# Side-chain replacements in a minibinder against a bacterial cyclophilin-like domain

The starting design is a helical minibinder of 70 residues that lays its third helix across strands and loops of the target, a bacterial cyclophilin-like domain-containing protein.

Target sequence: MQNIEIKVKVNSKTFTGKLYDNQTAKAFKALLPLTIKMEDFNRNEKKYDFQKPFPTNNHNPTKISKGDLMIWSDNTLVLFYKSFATPYSYTKLGKIDDPAGLEQALGSGNVTITFE

Starting design: NAERKIEAFYSESMAELEELRKGATLEELRRFASKLLASQAKVKAEIGGPSKKLEMPSRNIVAQTNDLMQ

Here is the predicted structure of the unmutated complex.
Amino acid sequence: MQNIEIKVKVNSKTFTGKLYDNQTAKAFKALLPLTIKMEDFNRNEKKYDFQKPFPTNNHNPTKISKGDLMIWSDNTLVLFYKSFATPYSYTKLGKIDDPAGLEQALGSGNVTITFE
Amino acid sequence: NAERKIEAFYSESMAELEELRKGATLEELRRFASKLLASQAKVKAEIGGPSKKLEMPSRNIVAQTNDLMQ
């Protein structure tokens, strides 16, 4: 399995991450570089609704980890900044390698994030 | 009609959560979380399958319930 390195840039911080080797991640990679305003949701994630759906393979990961990057439903990018158990399903997209400081960099409100 | 079922789910679940905020035990909160998921599954079946309109409020109520369990 060959993962693709990405960078996630927010509020003068740069985080290194990866996209997994799946159809959804390939579709997302094709949109990079991407700068979007992400909305805080449930005080544990930032989300952004795309107008067109991604290919999906939804499954319940049972636990979310800080730095997980996923598609919720078929069109919503979610970047999680808290760890918690979940009964819901997502399509895995990638993750931040080291999420230390991620929550602080993201802040509590809406935030502009660049994926490259 | 699906929108009415979703609104009823949200209203009823939030009313129960607001009562639980007054002093529920951890066990009562866990039962509520299980009941909430069962209720969502029932509504999902009644409206014909997956719905972001149903899951968005459900995810919000689960997050609030988890905060009370902290």

Along that helix, binder Lys52 forms a salt bridge with target Asp49 and hydrogen bonds with Asn75 and Thr76. The binder's Glu55, Met56, Ser58, Arg59 and Val62 meet an aromatic patch made of the target's Phe41, Trp72, Tyr88 and Tyr90. Binder Asn60 and Ala63 lie against target Asn42, while Leu37, from the binder's second helix, rests on target Pro87.

Structures and outcomes alike come from computation, with nothing measured in an assay. Each round makes one or more replacements in the running best binder, initially the starting design, and is judged against it.

## Round 1: Glu55Ala

Glu55Ala is predicted to diminish binding greatly, and it is not kept. The binder's glutamate hydrogen-bonds to target Trp72 and lies against both that ring and Tyr88. Alanine can neither form the side-chain bond nor cover as much surface, which may be why the variant has no reliable placement on the target.

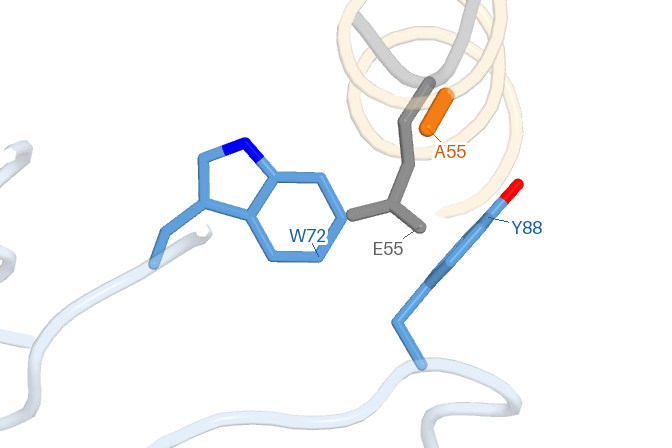
Glu55Ala, with the old side chain in gray, the new one in orange and target Trp72 and Tyr88 in blue. Only one of the repeated predictions is pictured each time, with dashes for its possible hydrogen bonds; some don't hold up in repeat predictions, and the text doesn't count them.

## Round 2: Arg59Val

With Arg59Val, predicted binding falls sharply, so arginine stays. Binder Arg59 touches target Phe41, Trp72, Tyr88 and Tyr90, forms a salt bridge with Glu45 and hydrogen-bonds to Tyr90. The variant cannot be positioned with confidence. Valine is short and uncharged, so it probably leaves the rings uncovered and the acid without a partner.

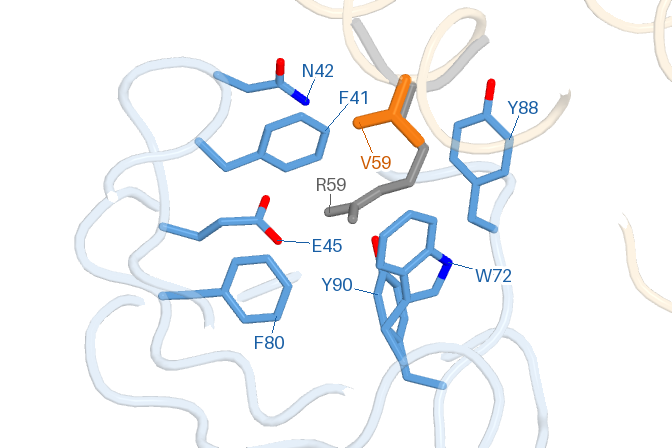
Arg59Val laid onto the earlier design's pose, with target residues including Glu45, Trp72, Tyr88 and Tyr90.

## Round 3: Val62Trp

Val62Trp is predicted to boost binding greatly, and the variant becomes the running best. The binder's valine reaches only target Tyr88. Tryptophan keeps that contact, extends over Thr86 and Pro87 in the same target loop and hydrogen-bonds to the backbone of Ala85. A broad ring carrying a hydrogen-bond donor appears well suited to this loop.

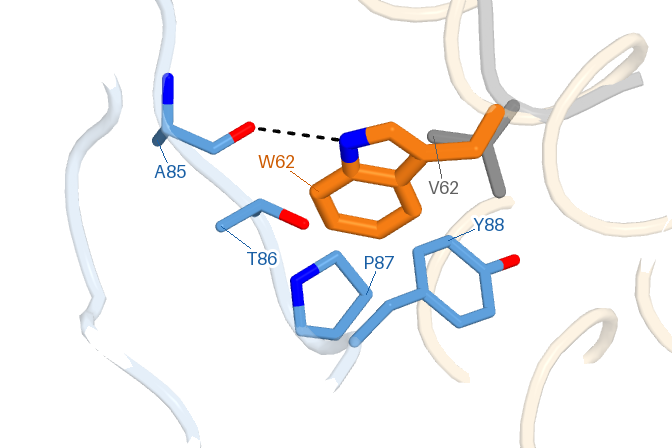
Val62Trp beside target Ala85, Thr86, Pro87 and Tyr88.

## Round 4: Leu36Phe and Arg59Phe

Together, Leu36Phe and Arg59Phe are predicted to diminish binding severely, and both are dropped. Leu36, on the binder's second helix, has no lasting contact with the target, and the variant gives no trustworthy bound structure. Phenylalanine at binder position 59 cannot reproduce arginine's bonds to target Glu45 and Tyr90. That is a plausible cause, although the two replacements are not separated.

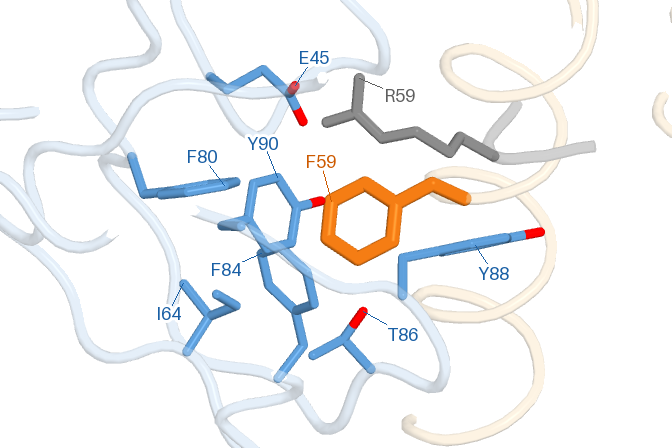
Arg59Phe among target residues including Glu45, Phe80, Tyr88 and Tyr90.

## Round 5: Met56Phe and Trp62Asp

Pairing Met56Phe with Trp62Asp brings a large predicted loss of binding, leaving the running best unchanged. Before the change, binder Met56 lies against target Phe41 and Trp72, and binder Trp62 covers the target loop from Ala85 to Tyr88. Afterwards the binder's position is uncertain. Aspartate trades a broad ring for a small charged group, and phenylalanine is stiffer than methionine, so either or both could be responsible.

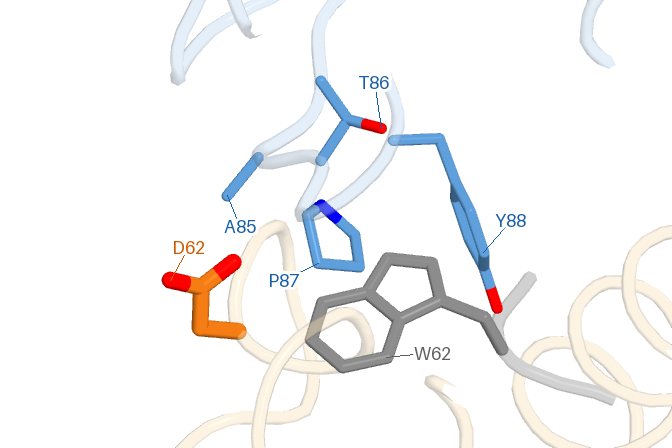
Trp62Asp laid onto the earlier design's pose, beside target Ala85, Thr86, Pro87 and Tyr88.

## Round 6: Ala63Leu

Ala63Leu is expected to diminish binding strongly and is set aside. The binder's alanine sits directly against target Asn42. With leucine there is no dependable pose to inspect, but a reasonable inference is that the larger side chain crowds this loop and keeps the helix from seating.

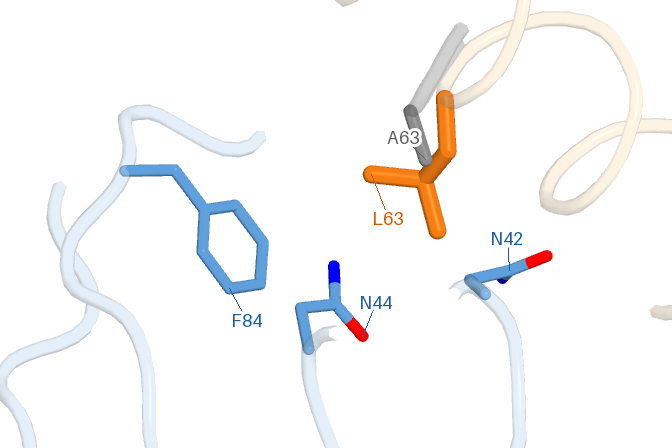
Ala63Leu near target Asn42, Asn44 and Phe84.

## Round 7: Met56Tyr

Met56Tyr leaves predicted binding much weaker, so methionine remains. The binder's tyrosine still meets target Phe41 and Trp72, as methionine does, and also reaches Lys47. The contacts therefore do not explain the loss. A flexible side chain may simply fit against the two rings better than a rigid one.

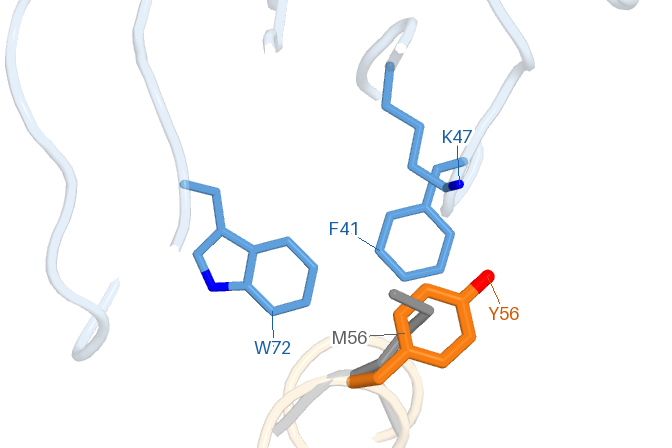
Met56Tyr with target Phe41, Lys47 and Trp72.

## Round 8: Gln40Phe and Trp62Gln

The combination of Gln40Phe and Trp62Gln is predicted to diminish binding greatly, and neither is carried forward. Gln40, on the binder's second helix, only grazes target Tyr88, whereas binder Trp62 has extensive contact with that loop. The variant has no well-defined placement. Losing the tryptophan ring is a likely cost, but added bulk at position 40 could also contribute.

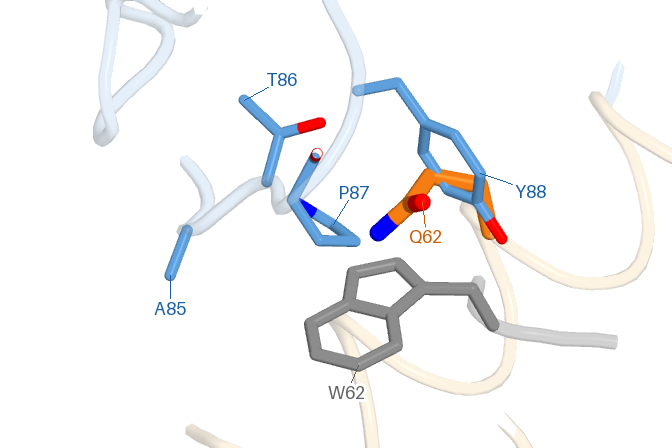
Trp62Gln laid onto the earlier design's pose, next to target Ala85, Thr86, Pro87 and Tyr88.

## Round 9: Arg59Val and Asn66Glu

When Arg59Val is joined by Asn66Glu, modelled binding drops steeply and the running best stands. The pair removes the arginine that bridges to target Glu45 and the asparagine that hydrogen-bonds to the backbone of target Ala85, and no reliable complex emerges. Arg59Val alone causes a large loss in round 2, so little can be learned here about glutamate at position 66.

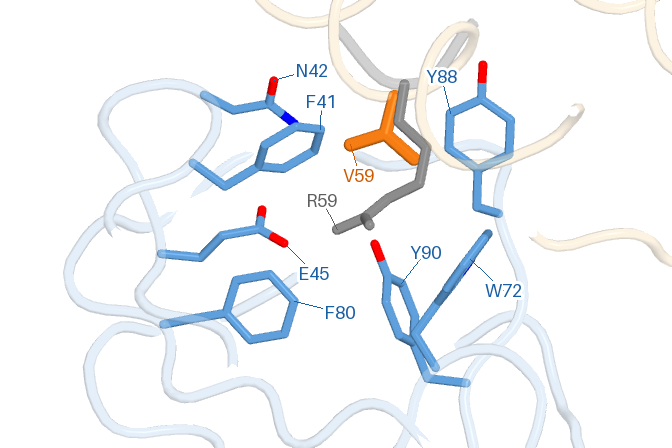
Arg59Val among target residues including Phe41, Glu45, Trp72 and Tyr90.

## Round 10: Arg59Lys

Arg59Lys is predicted to diminish binding sharply and is not adopted. Lysine retains a positive charge that could pair with target Glu45, yet this binder cannot be placed with confidence. Charge alone seems insufficient. Arginine's flat guanidinium group offers more hydrogen-bond donors and probably sits better among the target's aromatic rings.

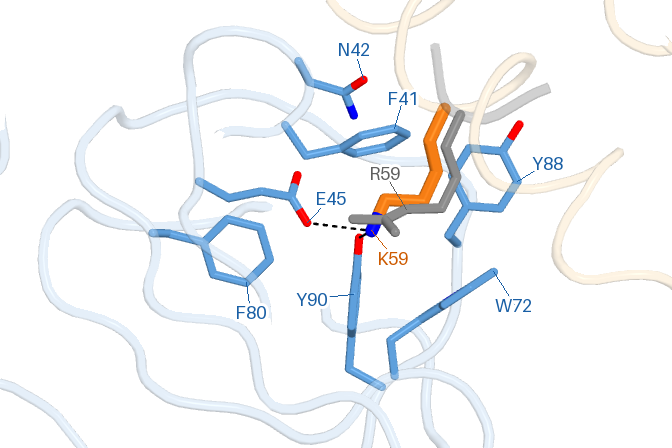
Arg59Lys with target residues including Glu45, Trp72, Tyr88 and Tyr90.

## Round 11: Asn60Ser

Asn60Ser greatly diminishes predicted binding, so asparagine is retained. Binder Asn60 hydrogen-bonds to target Asn42, which the shorter serine hardly reaches. The neighbouring binder Arg59 also loses its close packing with target Tyr90, suggesting that the asparagine's bond helps hold this part of the helix in position.

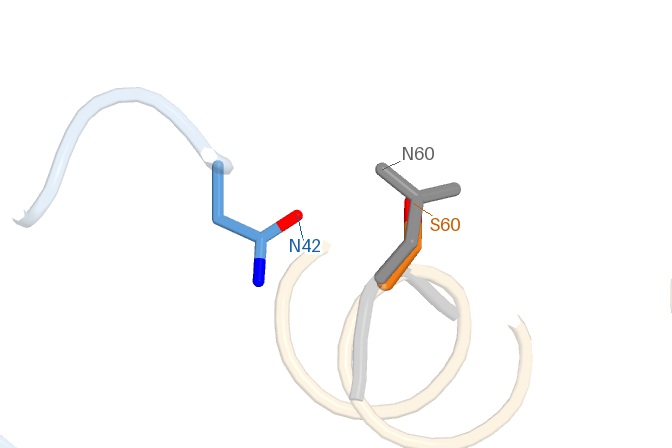
Asn60Ser beside target Asn42.

## Round 12: Asn66Leu and Asp67Glu

Asn66Leu and Asp67Glu together are predicted to boost binding, and both join Trp62 in the running best. Binder position 66 exchanges a hydrogen bond to the backbone of target Ala85 for nonpolar contact with Phe84. At binder position 67, glutamate preserves aspartate's salt bridge with target Arg43. The gain could come from covering the phenyl ring, from the longer acid's reach, or from both.

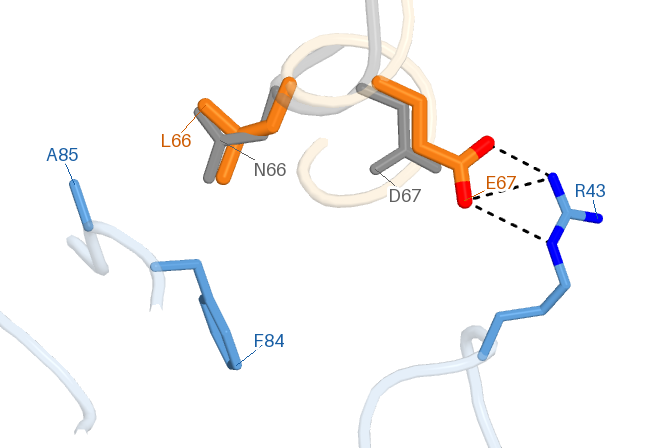
Asn66Leu and Asp67Glu with target Arg43, Phe84 and Ala85.

## Round 13: Trp62Tyr

With Trp62Tyr, predicted binding is essentially unchanged, and the running best keeps tryptophan. The binder's tyrosine also hydrogen-bonds to the backbone of target Ala85 and rests on Pro87 and Tyr88. It gives up packing against target Ala85 and Thr86, while binder Leu37 gains contact with target Tyr88. Either aromatic ring, each bearing a donor, seems to serve here.

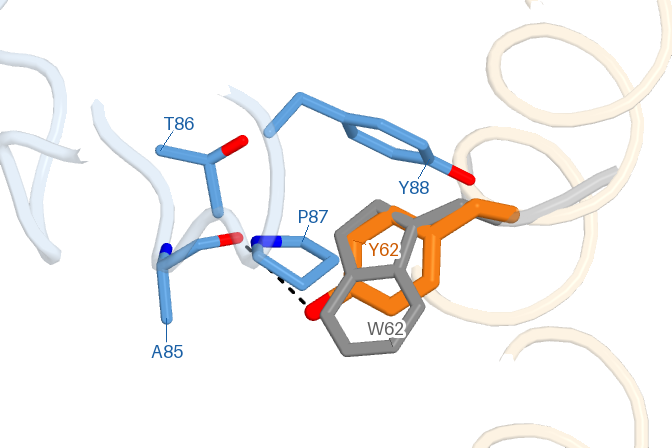
Trp62Tyr beside target Ala85, Thr86, Pro87 and Tyr88.

## Round 14: Pro57Tyr

Pro57Tyr is expected to boost binding and enters the running best. Neither residue at binder position 57 keeps steady contact with the target, so the effect appears indirect. Elsewhere, binder Leu37 gains contact with target Tyr88, and binder Arg59 loses contact with target Phe41. Proline lacks the backbone NH used in helical hydrogen bonds, so replacing it may steady or reseat the third helix, though the contacts do not establish this.

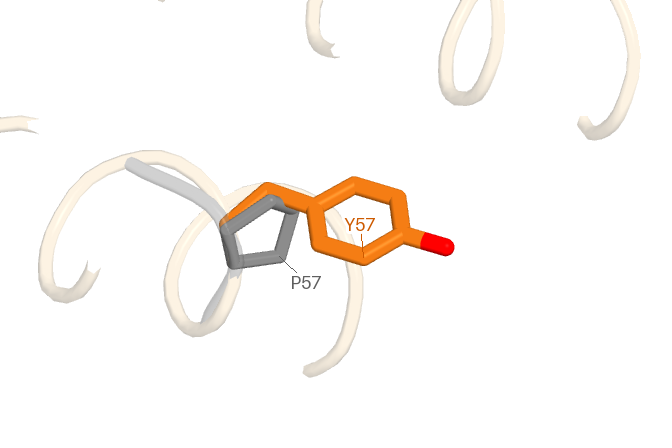
Pro57Tyr, with no target residue near enough to be drawn.

## Round 15: Arg59Lys and Leu66Ala

Combining Arg59Lys with Leu66Ala is predicted to diminish binding, and neither is kept. The binder's lysine maintains the salt bridge with target Glu45, the hydrogen bond to Tyr90 and contact with Trp72 and Tyr88. It adds a backbone hydrogen bond with Tyr88 but no longer lies against Tyr90. Binder Ala66 lacks leucine's contact with target Phe84, and binder Trp62 loses target Thr86.

Either replacement could account for the decline. It is milder than with lysine alone in round 10, perhaps because the replacements adopted since then help hold the binder in place.

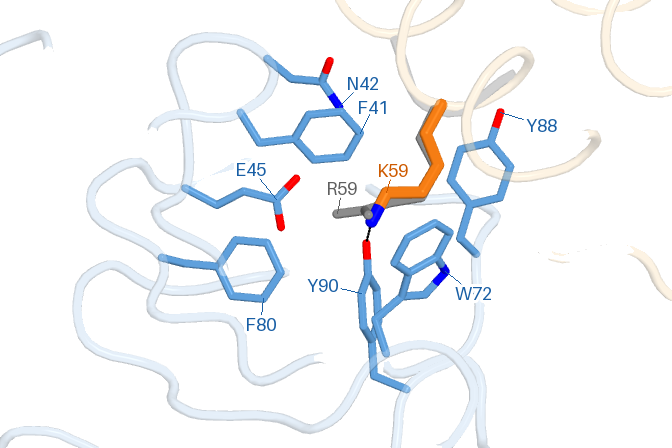
Arg59Lys among target residues including Phe41, Glu45, Trp72, Tyr88 and Tyr90.

## Round 16: Glu67Tyr

Glu67Tyr leaves predicted binding about level, so glutamate stays. In place of the salt bridge, the binder's tyrosine lies along target Arg43 and hydrogen-bonds to the backbone of Asn42 and Arg43. Binder Arg59 also regains contact with target Phe41. These contacts may roughly offset the lost charge pair.

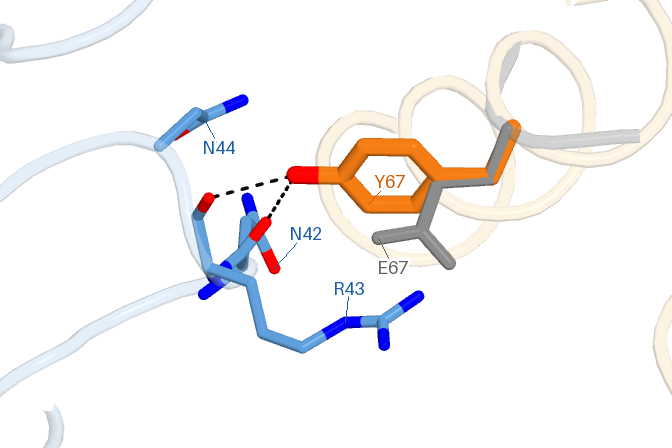
Glu67Tyr with target Asn42, Arg43 and Asn44.

## The best design overall

The best design is the variant from round 14, which carries Pro57Tyr, Val62Trp, Asn66Leu and Asp67Glu. It is predicted to bind far better than the starting design, and its interface is modelled with confidence.

Final sequence: NAERKIEAFYSESMAELEELRKGATLEELRRFASKLLASQAKVKAEIGGPSKKLEMYSRNIWAQTLELMQ

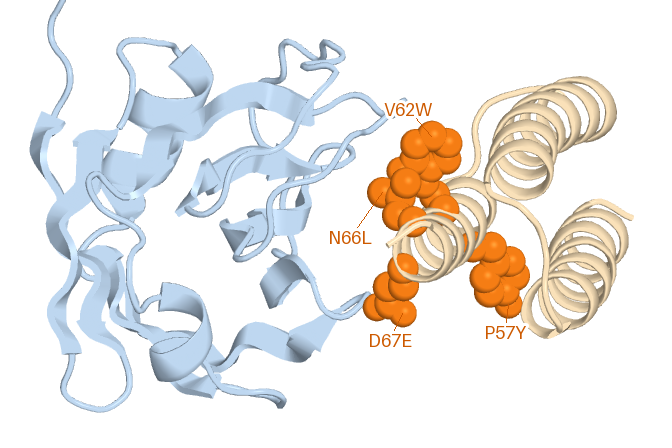
The whole final complex, with the target in pale blue, the binder in pale orange and the side chains that differ from the start as orange spheres.

## What this target wants from a binder

The predictions favor a helix that covers the target's aromatic patch while meeting the polar groups around it. At its centre is binder Arg59, which pairs with target Glu45 amid Trp72, Tyr88 and Tyr90. Around it, they favor binder Glu55 bonding to target Trp72, a flexible Met56 against target Phe41 and Trp72, and Asn60 and a small Ala63 facing target Asn42. Binder Lys52 and Leu37 also contact the target but are never varied.

At binder position 62, the predictions prefer a large aromatic side chain, tryptophan or tyrosine, that covers target Pro87 and Tyr88 and bonds to the Ala85 backbone. Binder Leu66 and Glu67 are favored as a pair, facing target Phe84 and Arg43, and tyrosine does about as well at 67. Tyrosine is preferred to proline at binder position 57, despite having no steady target contact.

The predictions argue against replacing binder Arg59, even with lysine, and against shortening Glu55 or Asn60, enlarging Ala63 to leucine or putting tyrosine at 56. Aspartate and glutamine at 62 and phenylalanine at 56 also appear in poorly ranked variants, but only alongside another replacement, so the case against them is less certain.